The target is a DUF4878 domain-containing protein from Flavobacterium.

Target sequence: MKQLKLAALALVLSLSLSSCSGNGPEDTAKKFIEYTNQGKFSKAKELSTDKTAAMLGMAEGFAQGKMEEMKEKNKDVKVEITSSEVNEDKATVKFKLTGGENTSGSENQLNLVKVDGEWKVDMNKEGAR

Starting nanobody, numbered sequentially along its chain: DVQLVESGGGLVQPGGSLRLSCAASGRTFSTNPMGWFRQAPGKEREFVVAIDWDGETNDAVSLEGRFTISRDNAKNTVYLQINSLRPEDTAVYYCASLDYDFDTDPNFAKLRAYWGQGTLVTVSS

A model of the two together, with the target as the first chain:
Amino acid sequence: MKQLKLAALALVLSLSLSSCSGNGPEDTAKKFIEYTNQGKFSKAKELSTDKTAAMLGMAEGFAQGKMEEMKEKNKDVKVEITSSEVNEDKATVKFKLTGGENTSGSENQLNLVKVDGEWKVDMNKEGAR
Amino acid sequence: DVQLVESGGGLVQPGGSLRLSCAASGRTFSTNPMGWFRQAPGKEREFVVAIDWDGETNDAVSLEGRFTISRDNAKNTVYLQINSLRPEDTAVYYCASLDYDFDTDPNFAKLRAYWGQGTLVTVSS
Repeated sequence: MKQLKLAALALVLSLSLSSCSGNGPEDTAKKFIEYTNQGKFSKAKELSTDKTAAMLGMAEGFAQGKMEEMKEKNKDVKVEITSSEVNEDKATVKFKLTGGENTSGSENQLNLVKVDGEWKVDMNKEGAR
Repeated sequence: DVQLVESGGGLVQPGGSLRLSCAASGRTFSTNPMGWFRQAPGKEREFVVAIDWDGETNDAVSLEGRFTISRDNAKNTVYLQINSLRPEDTAVYYCASLDYDFDTDPNFAKLRAYWGQGTLVTVSS
């Protein structure tokens, strides 16, 4: 009868993760946190949905008397991406903040949505609560 | 549920004055900053003035002197006095509050913001 035959299937592993840096949800999330810590709210708004940009405008207004102290406290903060999950046009990016005076090292997350082919931070669908 | 409800908007003549109120409910805001923003037709919402928990105020430099915020923590209410009204002050005025600790974690992902529905101020001759 027929011989047992083990077929070695060579799997072609593609390791090109071209969306992991530059334009992916992880890079967008990292830049958003960096820009807000640097007081660069205009740049952070560009990475955000309209609703999140309005929240940043509120935060910028309330921070006016505290802006220079905030930037000094945050100058050494680093963003370390720990994981991300992408489901169609939505993403969740998990990260830690390290360095700086007030970082805890605890894991945090940002939610993102893809709008017109670009990832945008979508912080709070309940922002008007 | 938390609500911020603005009132006091309306039609006024140039040079007039108006007092807006923002009644908060669902929680107290005595330990939070409160503030006013406005959005003119076709423009982005812009910061007007804020008052911190300790009564210190900050206003937009371009509006200096015409917009005064105050708060009454016993009524969980904040006020905006607008003096010397000009046509360019025509906008929807929004009450706002921010629940975020700038001192403990430099992570704006934790920011919570509260907006009201807005009250319309129209300045025309």

All structures and binding effects described here are computed predictions, not measurements.

The first trial, G35K/A96T/D103N, makes the nanobody far less likely to bind, by the model. No reliable pose emerges, so the cause is uncertain. In the starting design, G35 grazes target F62 and A96 rests on target M58, so larger side chains may crowd this hydrophobic patch. The starting design remains the template, the best so far, on which the next trial is built.

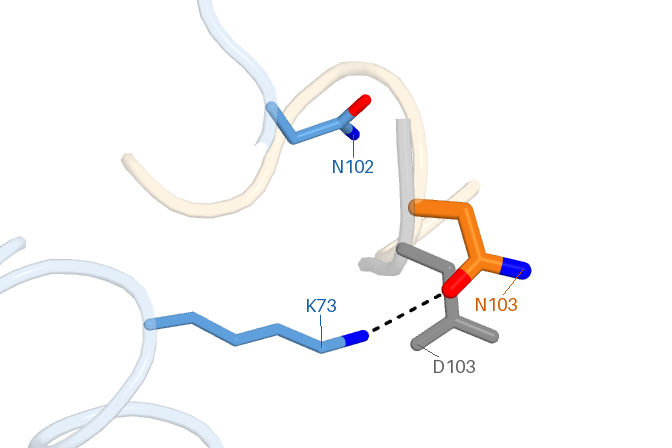
D103N with target K73 and N102, showing the old side chain in gray, the new one in orange and target residues in blue. Dashes in these pictures mark polar contacts in a single prediction; the discussion ignores those that don't recur across predictions.

Trial 2 tests F102I in CDR3, and the predicted likelihood of binding falls. Isoleucine keeps the contact with target A63 and adds target M70, but the pose shifts. Binder P106 loses its backbone hydrogen bond to target N37, and framework R45 approaches the similarly charged target K51, which may outweigh the local gain.

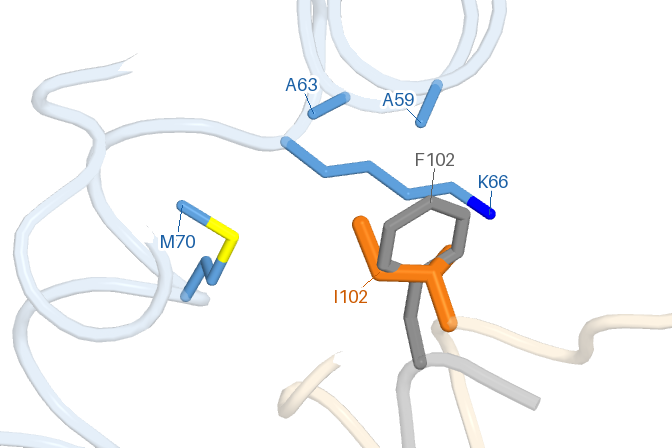
F102I with target A59, A63, K66 and M70.

With G35L/F102W/K110L, trial 3 is much less likely to bind, by the model. Binder G35 and K110 originally just brush target F62 and N108, respectively, while F102 leans on target A63. The variant cannot be placed with confidence, so crowding from the added bulk is only a guess.

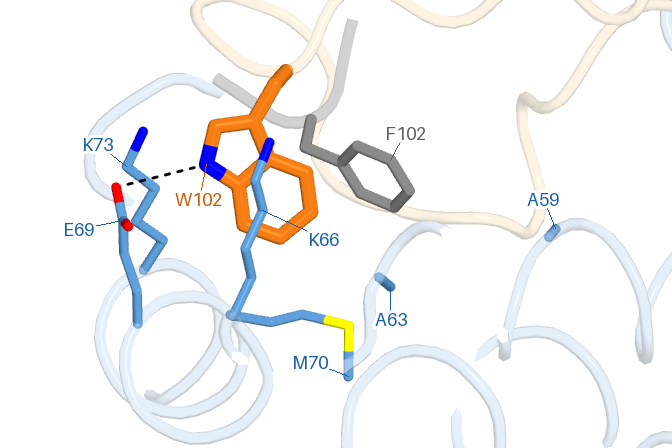
F102W with target A59, A63, K66, E69, M70 and K73.

Trial 4 introduces D52Y/F108P, which the model finds more likely to bind. In CDR2, tyrosine trades a salt bridge to target K66 for packing against target F62, G65 and K66, with hydrogen bonds to the F62 and G65 backbone. Binder E56 takes over the salt bridge. In CDR3, proline keeps target T36 but exchanges target F41 and M70 for F32 and I33, and may stiffen the loop. Either substitution could be responsible, and both enter the template.

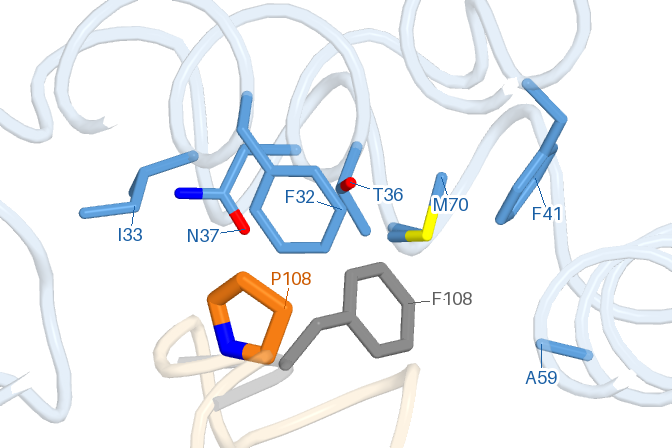
F108P with target F32, I33, T36, N37, F41, A59 and M70.

Y52W/N58V, in trial 5, leaves the modelled likelihood of binding about the same. Tryptophan keeps the packing against target K66 but loses tyrosine's hydrogen bonds, while binder residue 58 moves from target G65 to Q64. Either those bonds are dispensable or something offsets their loss. The template is unchanged.

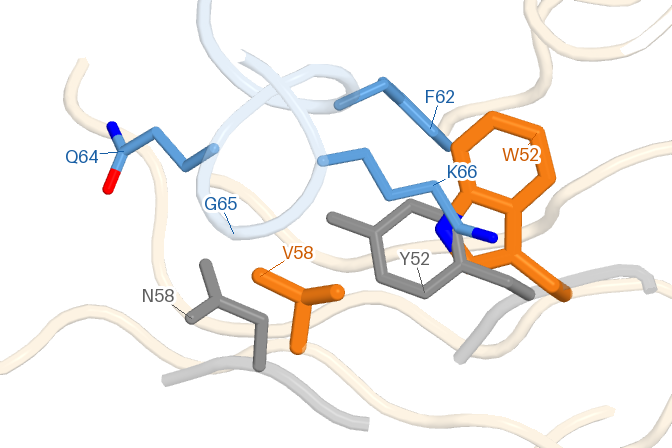
Y52W/N58V with target F62, Q64, G65 and K66.

In trial 6, G35A/T104V/R112S is predicted to be less likely to bind. Alanine reaches target F62 as framework F37 loses it, suggesting competition for space. Valine preserves the backbone hydrogen bond to target N102. Arginine skims target K125 and G127, whereas serine reaches only K125. None of these small changes clearly explains the result.

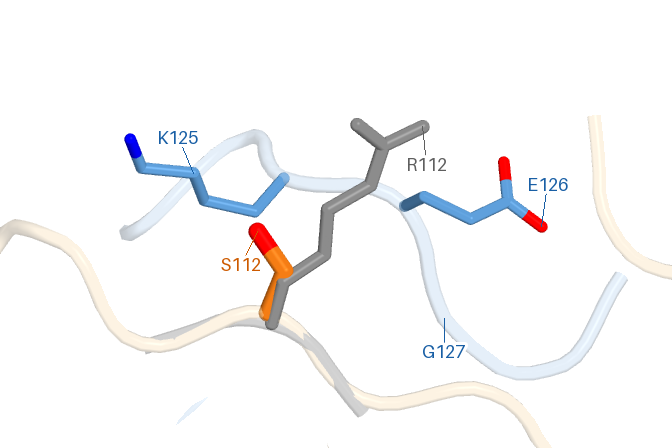
R112S with target K125, E126 and G127.

Trial 7 combines Y52F/Y100I/L111F and lowers the computed chance of binding. Without its hydroxyl, binder residue 52 loses its hydrogen bonds to the target backbone, and I100 gives up a faint contact with target N37. Binder F111 adds target A59 to M55, but the backbone bond from binder P106 to target N37 disappears. The extra packing may not repay the lost polar contacts.

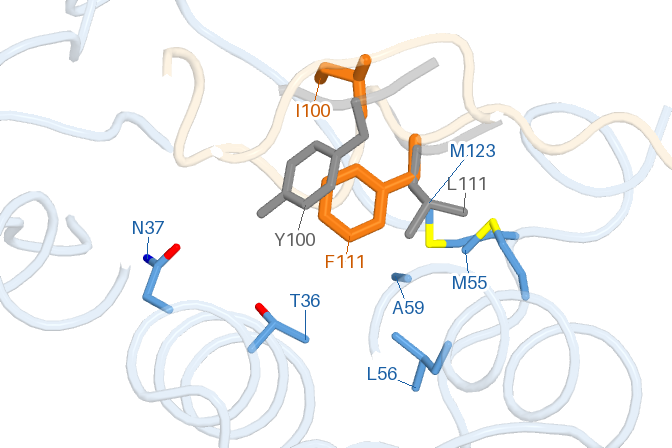
L111F/Y100I with target T36, N37, M55, L56, A59 and M123.

N58H alone, in trial 8, makes binding more likely, by the model. Asparagine at this CDR2 position lies against target G65, while histidine covers target Q64 as well. The broader ring plausibly fits better where the target helix runs into a loop. H58 joins the template.

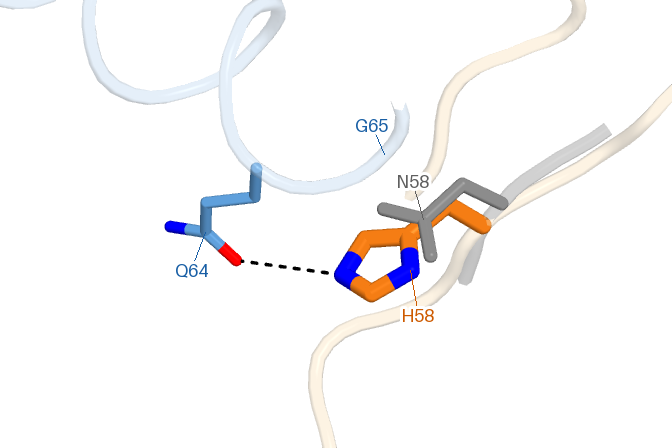
N58H with target Q64 and G65.

Trial 9 places A113L near the end of CDR3, and the model rates it less likely to bind. Alanine sits against target M55 and M58, whereas leucine meets M55 and F62. Binder A96 and L98 also lose target M58. Despite a new salt bridge from binder D103 to target K73, the larger side chain seems to disturb a close fit.

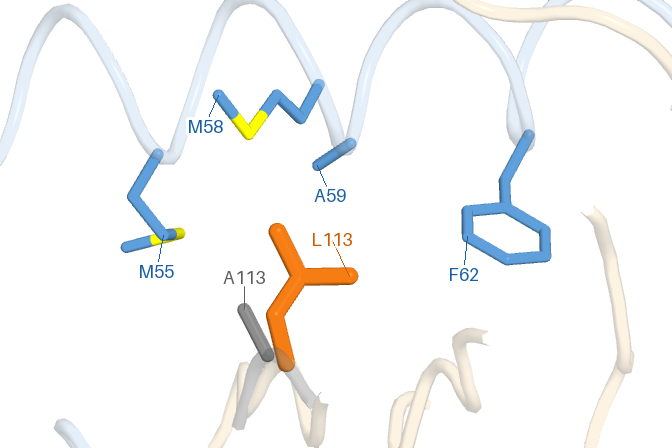
A113L with target M55, M58, A59 and F62.

For trial 10, S97Q/D105S/A109S raises the predicted likelihood of binding. Binder Q97 only grazes target M58, S105 comes just within reach of target N74, and S109 keeps alanine's contacts with target F95 and L110. These contacts do little to explain the gain, which may be indirect: binder D103 now lies against target K66, and binder L111 against target A59. All three substitutions pass into the template.

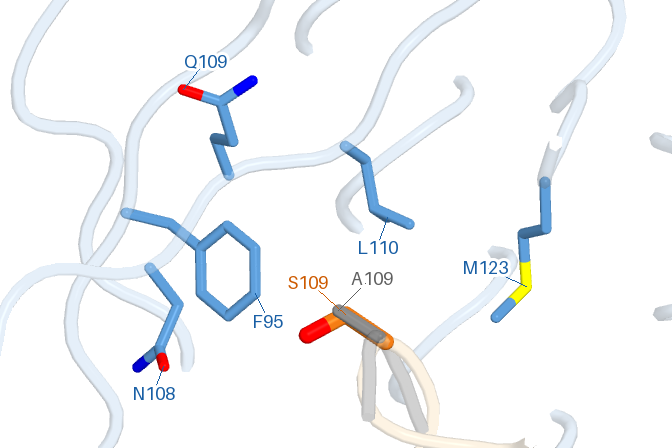
A109S with target F95, N108, Q109, L110 and M123.

Trial 11, T104G, is far less likely to bind, by the model. The backbone hydrogen bond to target N102 fades to a glancing contact. Binder P106 also loses target N102, and binder D103 loses its packing and salt bridge with target K66. Glycine's flexibility probably loosens this whole stretch of CDR3.

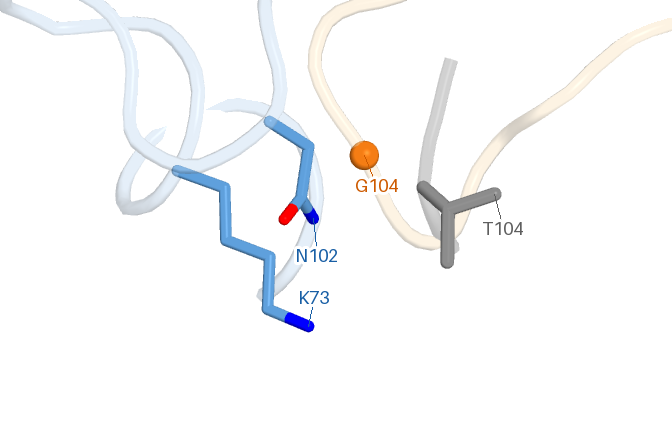
T104G with target K73 and N102.

G35V/P108W/R112Q follows in trial 12, and the modelled chance of binding drops sharply. Tryptophan leaves target I33, spreads over target T36, N37, F41 and M70, and hydrogen-bonds to the T36 backbone. Valine meets target F62, but the pose shifts and binder F37 and A96 lose that ring. Glutamine also gives up arginine's contact with target K125. The new packing apparently comes at the expense of the overall fit.

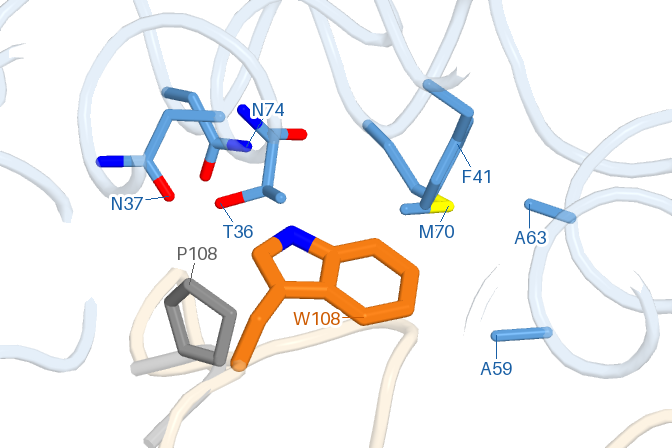
P108W with target T36, N37, F41, A59, A63, M70 and N74.

Trial 13 tries Y52L/Q97E/L111W, which is less likely to bind in the prediction. Leucine lies against target F62 and K66 but cannot make tyrosine's hydrogen bond, and E97 stays peripheral. Tryptophan extends from target M55 and A59 to F41, while binder F102 loses target A63 and binder A96 loses target F62. Both the missing hydroxyl and crowding within CDR3 could contribute.

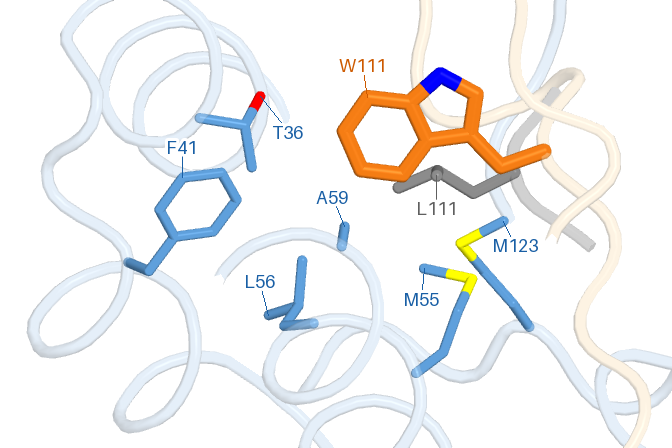
L111W with target T36, F41, M55, L56, A59 and M123.

With L98E/Y100K/D103T in trial 14, the model again finds binding less likely. Glutamate keeps target F62 but loses A59, putting a charge against a nonpolar surface. Lysine makes no lasting contact, and threonine cannot form the salt bridge to target K66. Binder F102 also comes away from target F62, A63 and M70, suggesting a wider disturbance of the hydrophobic packing.

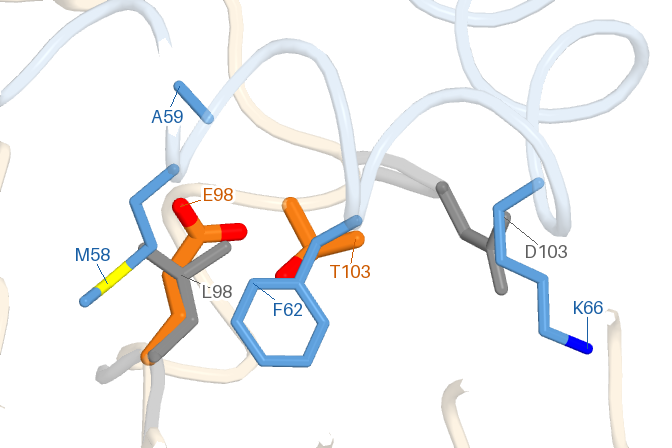
D103T/L98E with target M58, A59, F62 and K66, the old binder laid onto the new pose.

Trial 15, F102L/D103Q, is about as likely to bind as the template, by the model. Leucine retains target F62 and A63 but not A59 or M70. Glutamine loses the salt bridge to target K66, yet replaces a like-charge approach to target E69 with a hydrogen bond. The gains and losses may cancel, and neither substitution is kept.

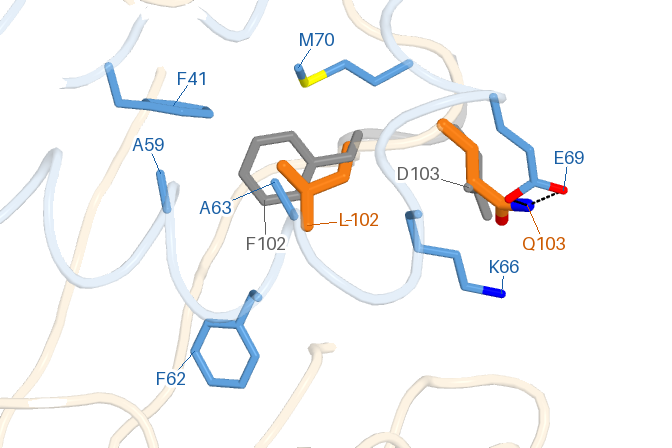
F102L/D103Q with target F41, A59, F62, A63, K66, E69 and M70.

In trial 16, A50K/L98F/K110P greatly reduces the computed likelihood of binding. There is no trustworthy pose to inspect. In the template, A50 and L98 both touch target F62, where charge or bulk may fit poorly. Binder K110 only skims target N108 and M123, but proline there could distort CDR3.

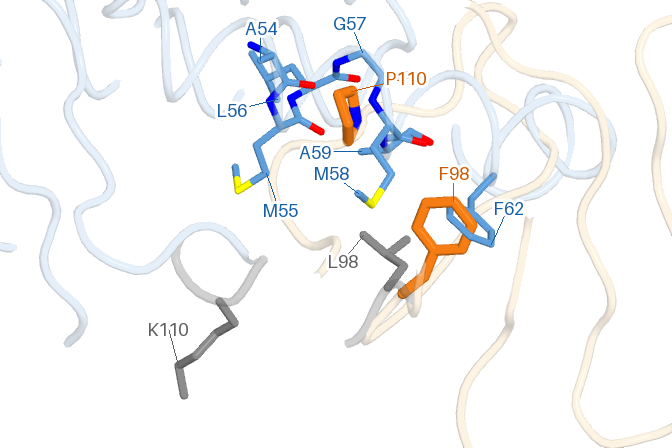
K110P/L98F with target A54, M55, L56, G57, M58, A59 and F62, the variant laid onto the earlier design's pose.

Trial 17 brings D103I/R112Y, and binding becomes far less likely, by the model. Tyrosine extends from target K125 to E126 and G127, hydrogen-bonding to the G127 backbone. Isoleucine touches target K66, E69 and M70 but loses the K66 salt bridge and the backbone bond to target K73. A nonpolar group among these charges may be costly, though the two substitutions cannot be separated.

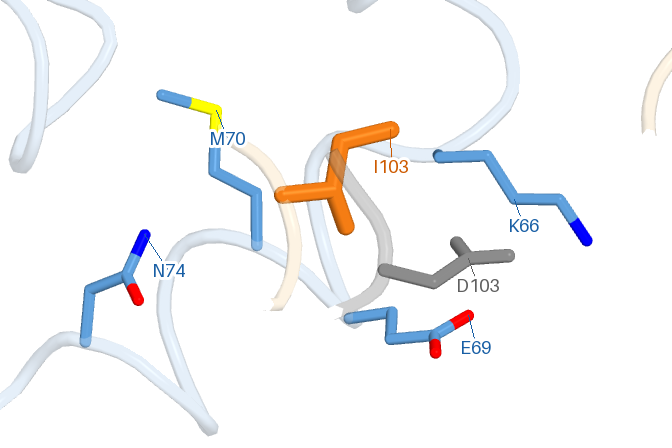
D103I with target K66, E69, M70 and N74.

The best design is the template from trial 10, carrying D52Y/N58H/S97Q/D105S/F108P/A109S. By the model, it is far more likely to bind than the starting nanobody, and its interface is predicted with confidence.

Final sequence: DVQLVESGGGLVQPGGSLRLSCAASGRTFSTNPMGWFRQAPGKEREFVVAIYWDGETHDAVSLEGRFTISRDNAKNTVYLQINSLRPEDTAVYYCAQLDYDFDTSPNPSKLRAYWGQGTLVTVSS

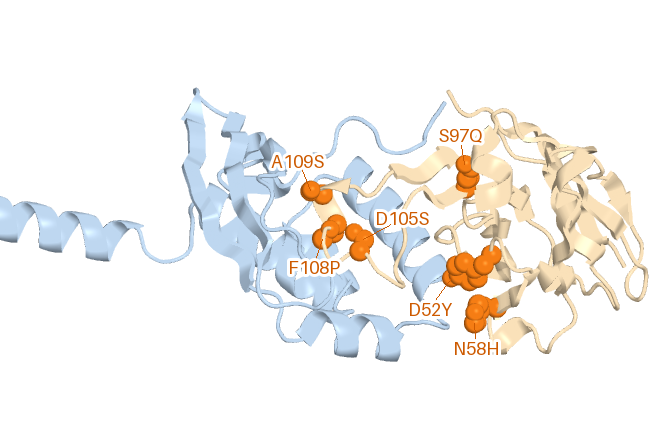
The whole final complex, with the target in pale blue, the binder in pale orange and side chains that differ from the start as orange spheres.

The predictions favor a closely fitted hydrophobic surface over target M55, M58, A59 and F62, supplied by binder F37, A50, A96, L98, F102, L111, A113 and W115. Alanine does better than leucine at binder position 113, and phenylalanine better than isoleucine at 102, although leucine at 102 is tolerated alongside D103Q. Every variant that enlarges binder G35 or L111, or replaces L98, fares worse, always in company with other substitutions.

Around target G65 and K66, the predictions favor histidine at binder position 58, an aromatic residue such as tyrosine at 52, and the retained E56 as a salt-bridge partner. Binder position 103 appears to suit aspartate or glutamine, between target K66 and E69. Further along CDR3, the favored design keeps backbone hydrogen bonds from T104 to target N102 and from P106 to target N37, with compact P108 against target I33 and T36 and S109 against target F95 and L110. The predictions argue against glycine at binder position 104, new charge beside target F62, and bulk that gains local contacts while displacing its neighbors.